# Reading a nanobody interface on ribonuclease VapC

The target is VapC, a bacterial ribonuclease known as the toxin of VapBC toxin–antitoxin systems.

Target sequence: MIVLDTSVISEIFRPSPEPRVVEWLVSLTGDVAITSIALAELLAGVRRLPDGRRKDELAQRIGEAIAPYRGSRSVLAFDDDAAERYAEVLVSREAAGAPVGTAEAQIAAICLAHGATCATRNVKDFQHTGVELVDPWKGDA

Starting nanobody sequence: QVQLVESGGGLVQAGGSLRLSCAASGFTSNSYNMAWYRQAPGKEREWVAAIFAFFGIEKYADSVKGRFTISRDNAKNTVYLQMNSLKPEDTAVYYCYVSDSSGYWGQGTQVTVSA

The site is largely helical, including the target's Ile12, Phe13, Val22, Leu25, Val26, Ile66 and Tyr69, with loop residues such as Pro17, Thr29 and Val32 alongside. Numbering runs sequentially along each chain, without an antibody scheme. Mutations are always in the binder, and the residues they touch belong to the target.

Every structure here, and every gain or loss in binding, is computed rather than measured. Each variant is built on the running best, initially the starting nanobody.

## 1. Ile57Met + Ser99Ala

Ile57 in CDR2 rests against the target's Ile12 and Phe13. Ser99 in CDR3 touches Ser27 and hydrogen-bonds to the backbone of Val26 and Leu28. Can this variant out-bind the running best?

Result: Yes, it is predicted to, and it becomes the running best.

Met57 keeps the Phe13 contact, and Ala99 keeps Ser27. The serine's hydrogen bonds appear dispensable, but the contacts do not explain the gain, and neither mutation can be credited alone.

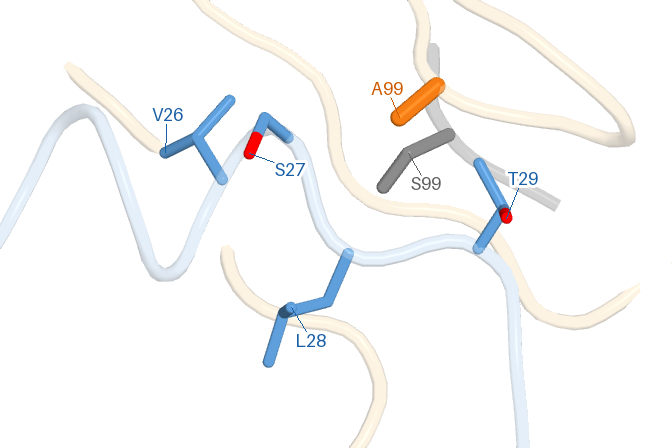
Ser99Ala near the target's Val26, Ser27 and Leu28, with the old side chain gray, the new one orange and target residues blue. In every panel, a dashed line is a polar contact in that particular model; some don't hold up in repeat predictions, and the text doesn't count them.

## 2. Ala50Leu + Ser101Gln

Ala50 in CDR2 only grazes Val22 and Val26, and Ser101 in CDR3 brushes Thr29. Which binds more tightly, this variant or the running best?

Result: The running best, by a wide predicted margin.

The variant has no reliable placement on the target. Leucine may crowd the two valines, although Gln101 could also contribute.

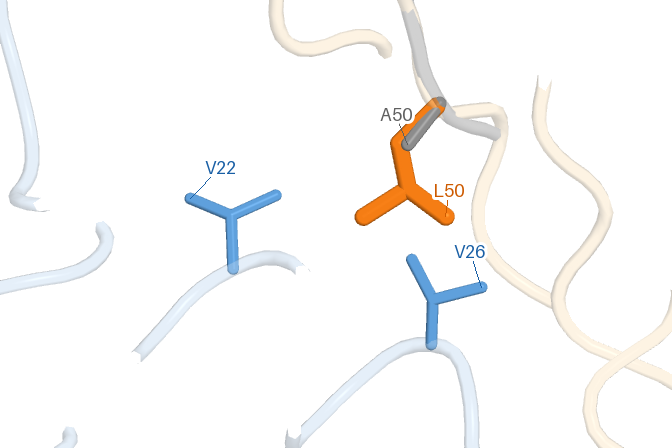
Ala50Leu overlaid on the earlier pose, beside the target's Val22 and Val26.

## 3. Asn33Lys

Asn33 in CDR1 lies against Val26 and hydrogen-bonds to the backbone of Leu25, Val26 and Leu28. How does lysine affect complex formation?

Result: Complex formation is predicted to be disfavoured.

Lys33 still bonds to Val26 and Leu28, but the pose shifts. The binder gains contacts with Val32, Tyr69 and Phe13, while its Ala35, Tyr37 and Trp47 lose Val26, Glu23 and Pro19, respectively. The longer side chain probably reaches the backbone only by displacing the nanobody.

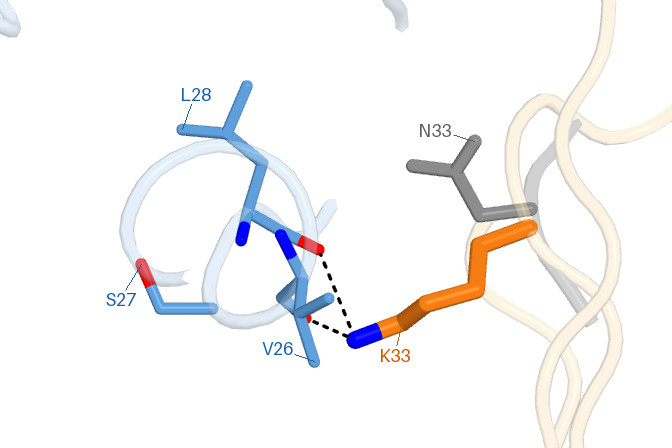
Asn33Lys with the target's Val26, Ser27 and Leu28, the old binder overlaid on the new pose.

## 4. Asn33Tyr

The same asparagine, bonded to the target's backbone, now becomes aromatic. Is that beneficial, detrimental or neutral?

Result: Strongly detrimental, by prediction.

No dependable complex emerges. A bulky ring presumably cannot reproduce the short-range hydrogen bonds of a compact amide.

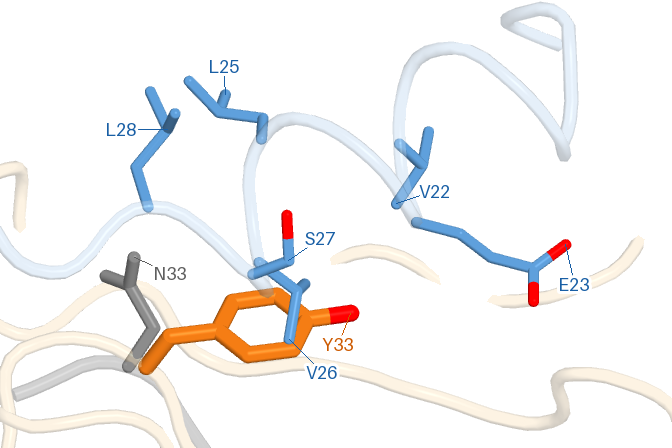
Asn33Tyr overlaid on the earlier pose, near the target's Leu25, Val26 and Leu28.

## 5. Asn33Leu + Phe52Leu

Asn33 supplies those backbone bonds, while Phe52 in CDR2 covers Val22, Leu25 and Val26. What is the effect on binding?

Result: Negative, and the predicted loss is large.

The binding mode becomes uncertain. Leucine is close to asparagine in size but has no side-chain hydrogen-bond donor, which could explain the loss. The pairing leaves Leu52's own effect unknown.

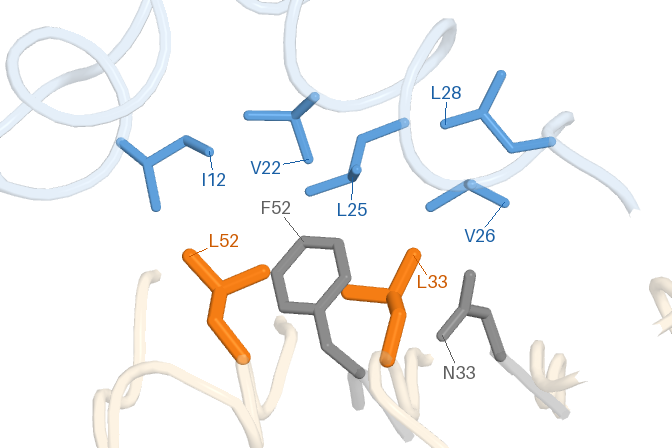
Asn33Leu + Phe52Leu beside the target's Val22, Leu25, Val26 and Leu28.

## 6. Phe52His

Phe52 sits on the nonpolar patch of Val22, Leu25 and Val26. Can a histidine variant out-bind the running best?

Result: No, it is predicted to fall far short.

The nanobody finds no convincing position. Histidine keeps a ring, but its polar nitrogens are probably costly to bury among these hydrocarbon side chains.

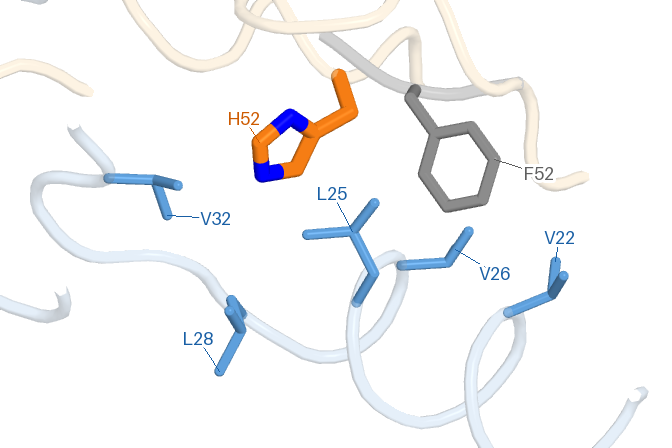
Phe52His next to the target's Val22, Leu25 and Val26.

## 7. Ala50Val

Ala50 makes only glancing contact with Val22 and Val26. Which binds more tightly, the valine variant or the running best?

Result: The running best is expected to, by far.

Even this modest enlargement leaves the pose unresolved. A light contact need not mean spare room: alanine's smallness may be what lets the surfaces meet.

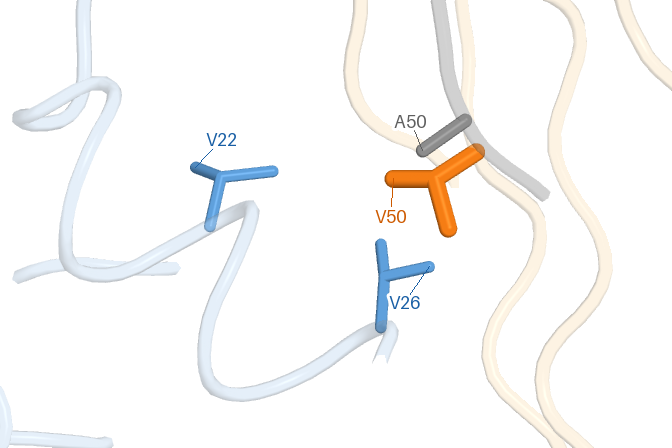
Ala50Val beside the target's Val22 and Val26.

## 8. Met34Ala + Phe54Trp + Asp100His + Ser101Arg

Met34 in CDR1 has no consistent target contact. Phe54 in CDR2 touches Val32 and Tyr69, with a backbone hydrogen bond to the latter. Asp100 and Ser101 skim Thr29. What happens to complex formation?

Result: It is predicted to be favoured, and all four mutations carry forward.

Trp54 lies against Leu25 and Val32. Ala34 grazes Val26, while His100 and Arg101 remain marginal at Thr29. The binder's Lys59 trades Pro17 for Ile12, and its Lys65 loses a bond to Ser16. Tryptophan's broader nonpolar face is a plausible contributor, but it is not tested alone.

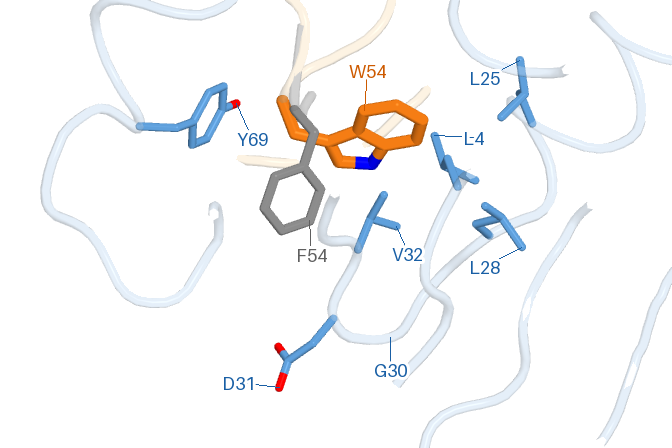
Phe54Trp among the target's Leu25, Val32 and Tyr69.

## 9. Phe52Leu + Met57Ile + Glu58Thr + Arg101Gly

Phe52 now touches Leu25 and Val26, and Met57 touches Ile12 and Phe13. Glu58 has no lasting contact, and Arg101 brushes Thr29. Is this set beneficial, detrimental or neutral?

Result: About neutral in the prediction, so the running best stays.

Leu52 adds Ile12, Ile57 loses Phe13, Thr58 stays uninvolved, and Gly101 forms a backbone-to-backbone bond with Thr29. Elsewhere the binder gains contacts with Ile66, Phe13 and Pro17. Gains and losses may cancel, but the contacts do not settle it.

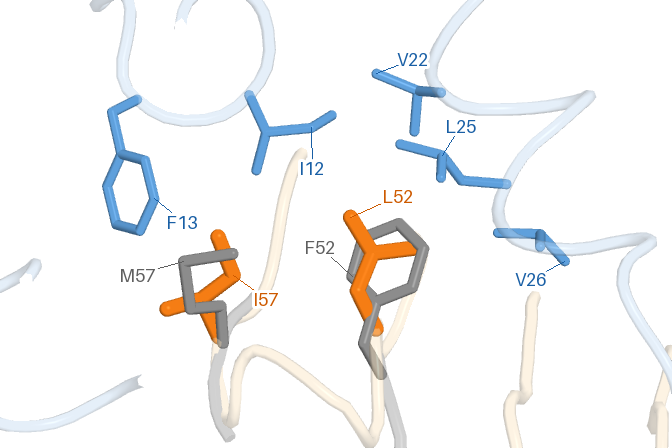
Phe52Leu and Met57Ile with the target's Ile12, Phe13, Leu25 and Val26.

## 10. Asn33Asp + Ala34Asp + Ala50Val + Phe52Tyr

All four original residues meet Val26, the alanines only lightly. Asn33 also bonds to the target's backbone, Ala50 grazes Val22, and Phe52 touches Leu25. What is the effect on binding?

Result: Negative, with a steep predicted drop.

No trustworthy pose remains. Val50 has already been damaging alone, and aspartate probably cannot replace asparagine as a donor to backbone carbonyls. The individual costs cannot be separated.

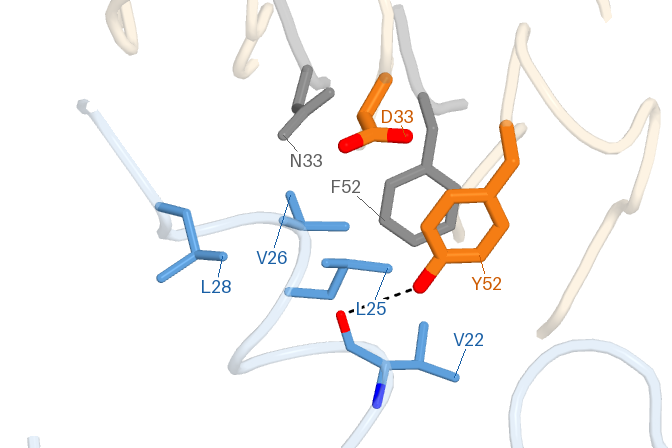
Phe52Tyr and Asn33Asp near the target's Leu25, Val26 and Leu28.

## 11. Lys59Pro

Lys59 in CDR2 touches Ile12, hydrogen-bonds to its backbone and lies near the target's Arg61. Can the proline variant out-bind the running best?

Result: Yes, according to the prediction, and Pro59 is kept.

Pro59 nestles against Val22. The binder's Gly56 gains a backbone bond with Ala65, and its Asp62 meets Ser16. Removing a positive charge near Arg61 and adding a compact nonpolar contact probably outweigh the lost hydrogen bond.

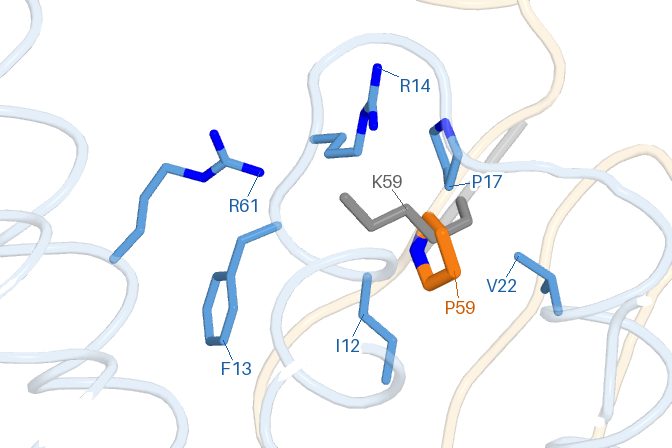
Lys59Pro with the target's Ile12, Val22 and Arg61.

## 12. Ala50Ile + Phe55Ser

Ala50 skims Val22 and Val26, while Phe55 in CDR2 presses against Ile9 and Ile66. Which binds more tightly, this variant or the running best?

Result: The running best, and the computed gap is large.

Ile50 contacts Val26, and Ser55 makes a backbone bond to Tyr69 but loses both isoleucines. Despite new contacts elsewhere with Ile12 and Ala65, the binder's Ala35 loses Val26, Trp47 loses Glu23, and Gly56 loses its bond. Crowding at position 50 and lost nonpolar burial at 55 are both plausible causes.

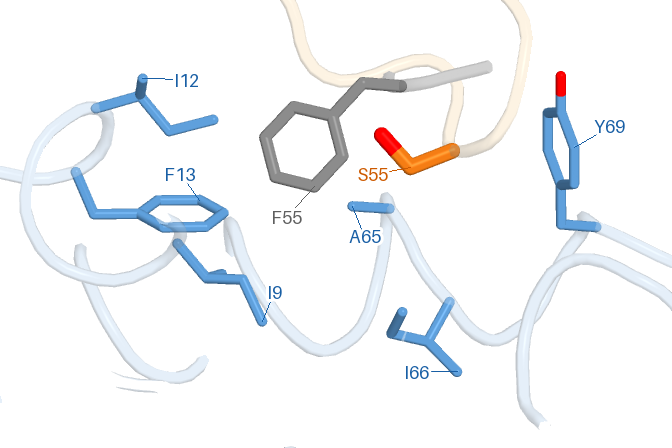
Phe55Ser among the target's Ile9, Ile66 and Tyr69.

## 13. Phe52Leu

Phe52, still against Leu25 and Val26, now becomes leucine with no accompanying change. How does complex formation respond?

Result: It is predicted to be favoured, giving a new running best.

Leu52 keeps both contacts and adds Ile12. The binder's Trp54 gains Ile34, Ile66 and a hydrogen bond to the Val32 backbone, although its Gly56 and Asp62 lose their recent gains. A smaller, still nonpolar residue seems to let the loop settle better. In variants 5 and 9, other mutations or the different background may have hidden this benefit.

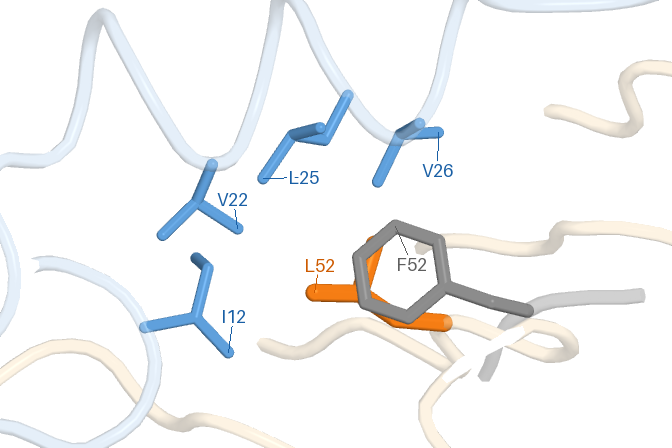
Phe52Leu beside the target's Ile12, Leu25 and Val26.

## 14. Ala35Gln + Trp54Glu + Phe55Met + Gly103Asn

Ala35 touches Val26, and Gly103 grazes Thr29. Trp54 contacts Val32, Ile34, Ile66 and Tyr69, with hydrogen bonds to Val32 and Tyr69. Phe55 meets Leu4, Ile12, Phe13 and Leu25. Is this set beneficial, detrimental or neutral?

Result: It is predicted to be severely detrimental.

The complex cannot be placed with any certainty. Putting a charge into tryptophan's hydrophobic surroundings is a likely cost, though any of the mutations may contribute.

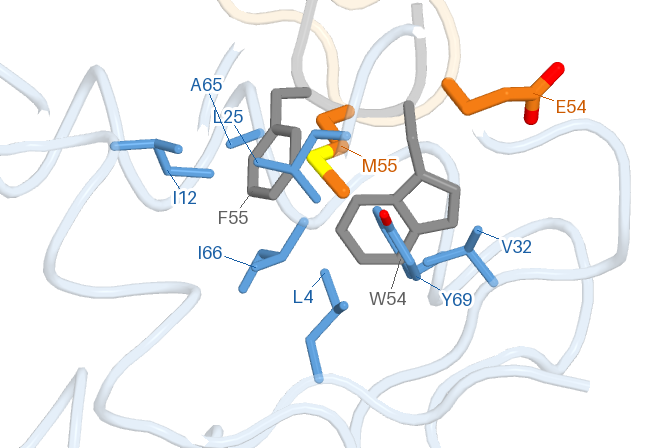
Trp54Glu and Phe55Met near the target's Leu4, Ile12, Val32 and Ile66.

## 15. Leu52Ser

Leu52 spans Ile12, Leu25 and Val26. What does serine do to binding?

Result: Negative, and heavily so in the model.

Ser52 retains only a faint touch on Leu25. The binder's Ala53 gains a backbone bond to Tyr69, but Ala35 loses Val26, and Trp54 loses Ile34 and its Val32 bond. Like histidine, serine is probably too polar here, and it also leaves the space underfilled.

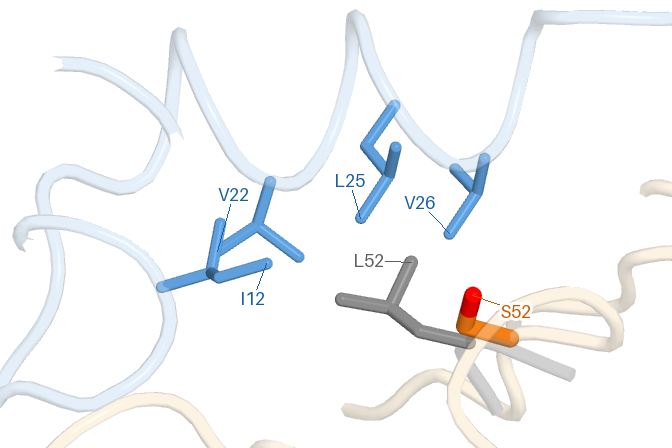
Leu52Ser beside the target's Ile12, Leu25 and Val26.

## 16. Asn33Tyr + Ala50Trp + Met57Glu + Arg101Gln

Asn33 bonds to the target's backbone, and Ala50 grazes Val22 and Val26. Met57 rests on Ile12 and Phe13, and Arg101 now has a backbone bond to Thr29. Can this variant out-bind the running best?

Result: No, its predicted binding is far weaker.

No credible arrangement is found. Tyr33 was already damaging alone, Trp50 likely overfills a tight spot, and Glu57 puts a charge beside nonpolar residues. None can be singled out.

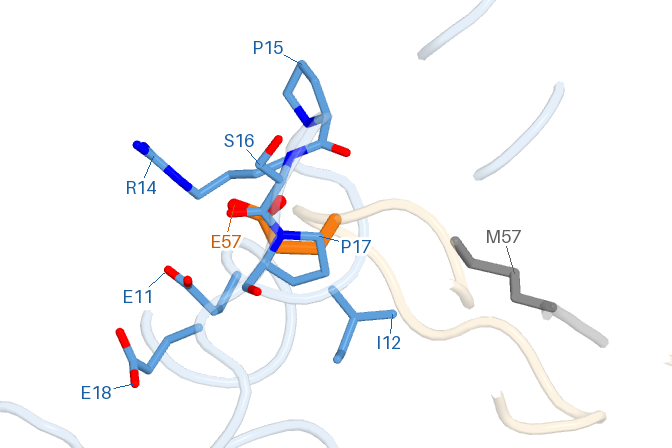
Met57Glu overlaid on the earlier pose, near the target's Glu11, Ile12 and Arg14.

## 17. Pro59Tyr

Pro59 sits against Val22. Which binds more tightly, the tyrosine variant or the running best?

Result: The running best, the prediction says.

Tyr59 keeps Val22, reaches Ile12 and Pro17, and bonds to the Ile12 backbone. However, the binder's Trp54 loses Ile66, Phe55 loses Phe13, and Met57 loses Ile12. The ring appears to gain its contacts at its neighbours' expense.

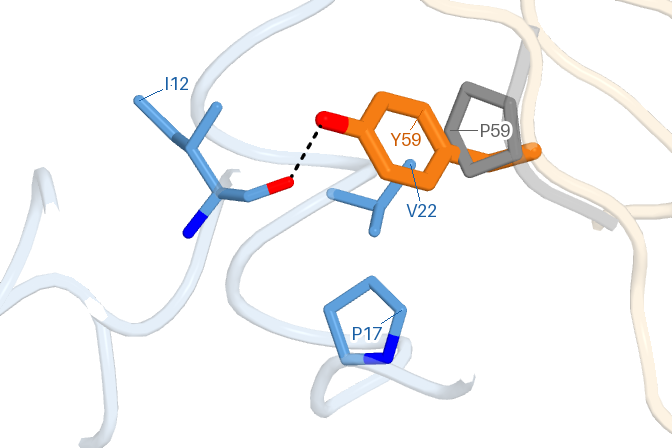
Pro59Tyr with the target's Ile12, Pro17 and Val22.

## 18. Pro59Trp

The same proline beside Val22 now becomes tryptophan. What is the outcome for complex formation?

Result: It is predicted to be strongly disfavoured.

Trp59 makes tyrosine's contacts and also reaches Leu25. The binder's Ala53 gains a backbone bond to Tyr69, while Phe55 again loses Phe13. Bulk may strain the fit, though the contacts do not explain the size of the loss.

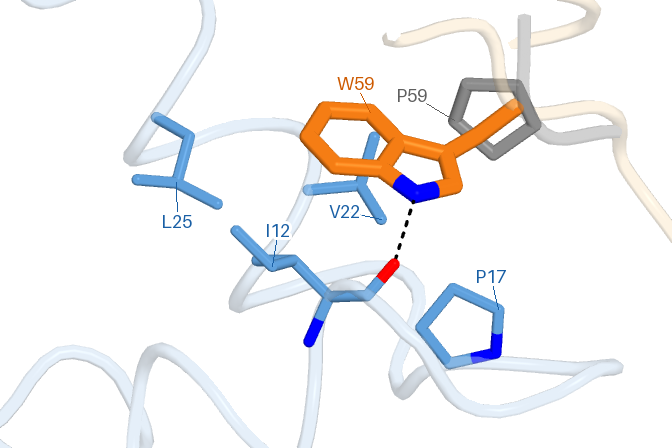
Pro59Trp with the target's Ile12, Pro17, Val22 and Leu25.

## What this target wants

The best design overall is variant 13, carrying Met34Ala + Phe52Leu + Phe54Trp + Ile57Met + Lys59Pro + Ser99Ala + Asp100His + Ser101Arg. It is predicted to bind far better than the starting nanobody, with a confidently modelled interface.

Final sequence: QVQLVESGGGLVQAGGSLRLSCAASGFTSNSYNAAWYRQAPGKEREWVAAILAWFGMEPYADSVKGRFTISRDNAKNTVYLQMNSLKPEDTAVYYCYVAHRSGYWGQGTQVTVSA

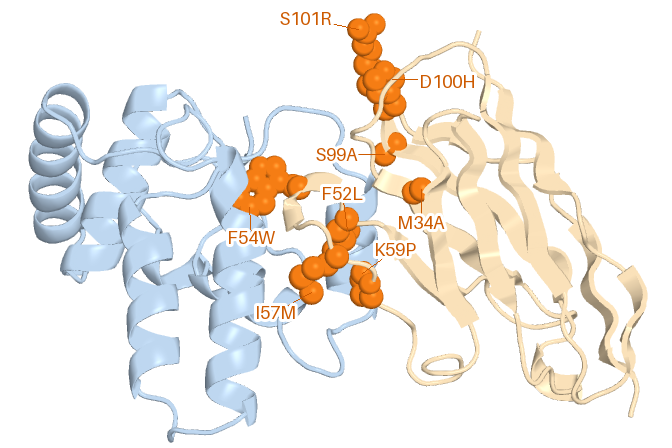
The final complex, with the target pale blue, the binder pale orange and side chains that differ from the start as orange spheres.

The predictions favour a nonpolar CDR2 fitted closely to the target's hydrophobic face. The binder's Leu52 spans Ile12, Leu25 and Val26, while Trp54 reaches Val32, Ile34, Ile66 and Tyr69. Phe55 and Met57 cover Ile12 and Phe13, and compact, uncharged Pro59 meets Val22. The support for positions 52 and 59 comes from single mutations, whereas 54, 55 and 57 change only in combinations.

Around this core, the predictions favour Asn33 as a short hydrogen-bond donor to the target's backbone, and a small alanine at binder position 50. The framework's Tyr37 and Trp47 lie along the target's Pro19–Glu23 stretch, though neither is varied. CDR3 positions 99 to 101 appear more tolerant.

The predictions argue against replacing Asn33, enlarging position 50, putting polar residues at 52, and placing lysine or large rings at 59. Added contacts seem to help only when the neighbouring residues can keep their fit.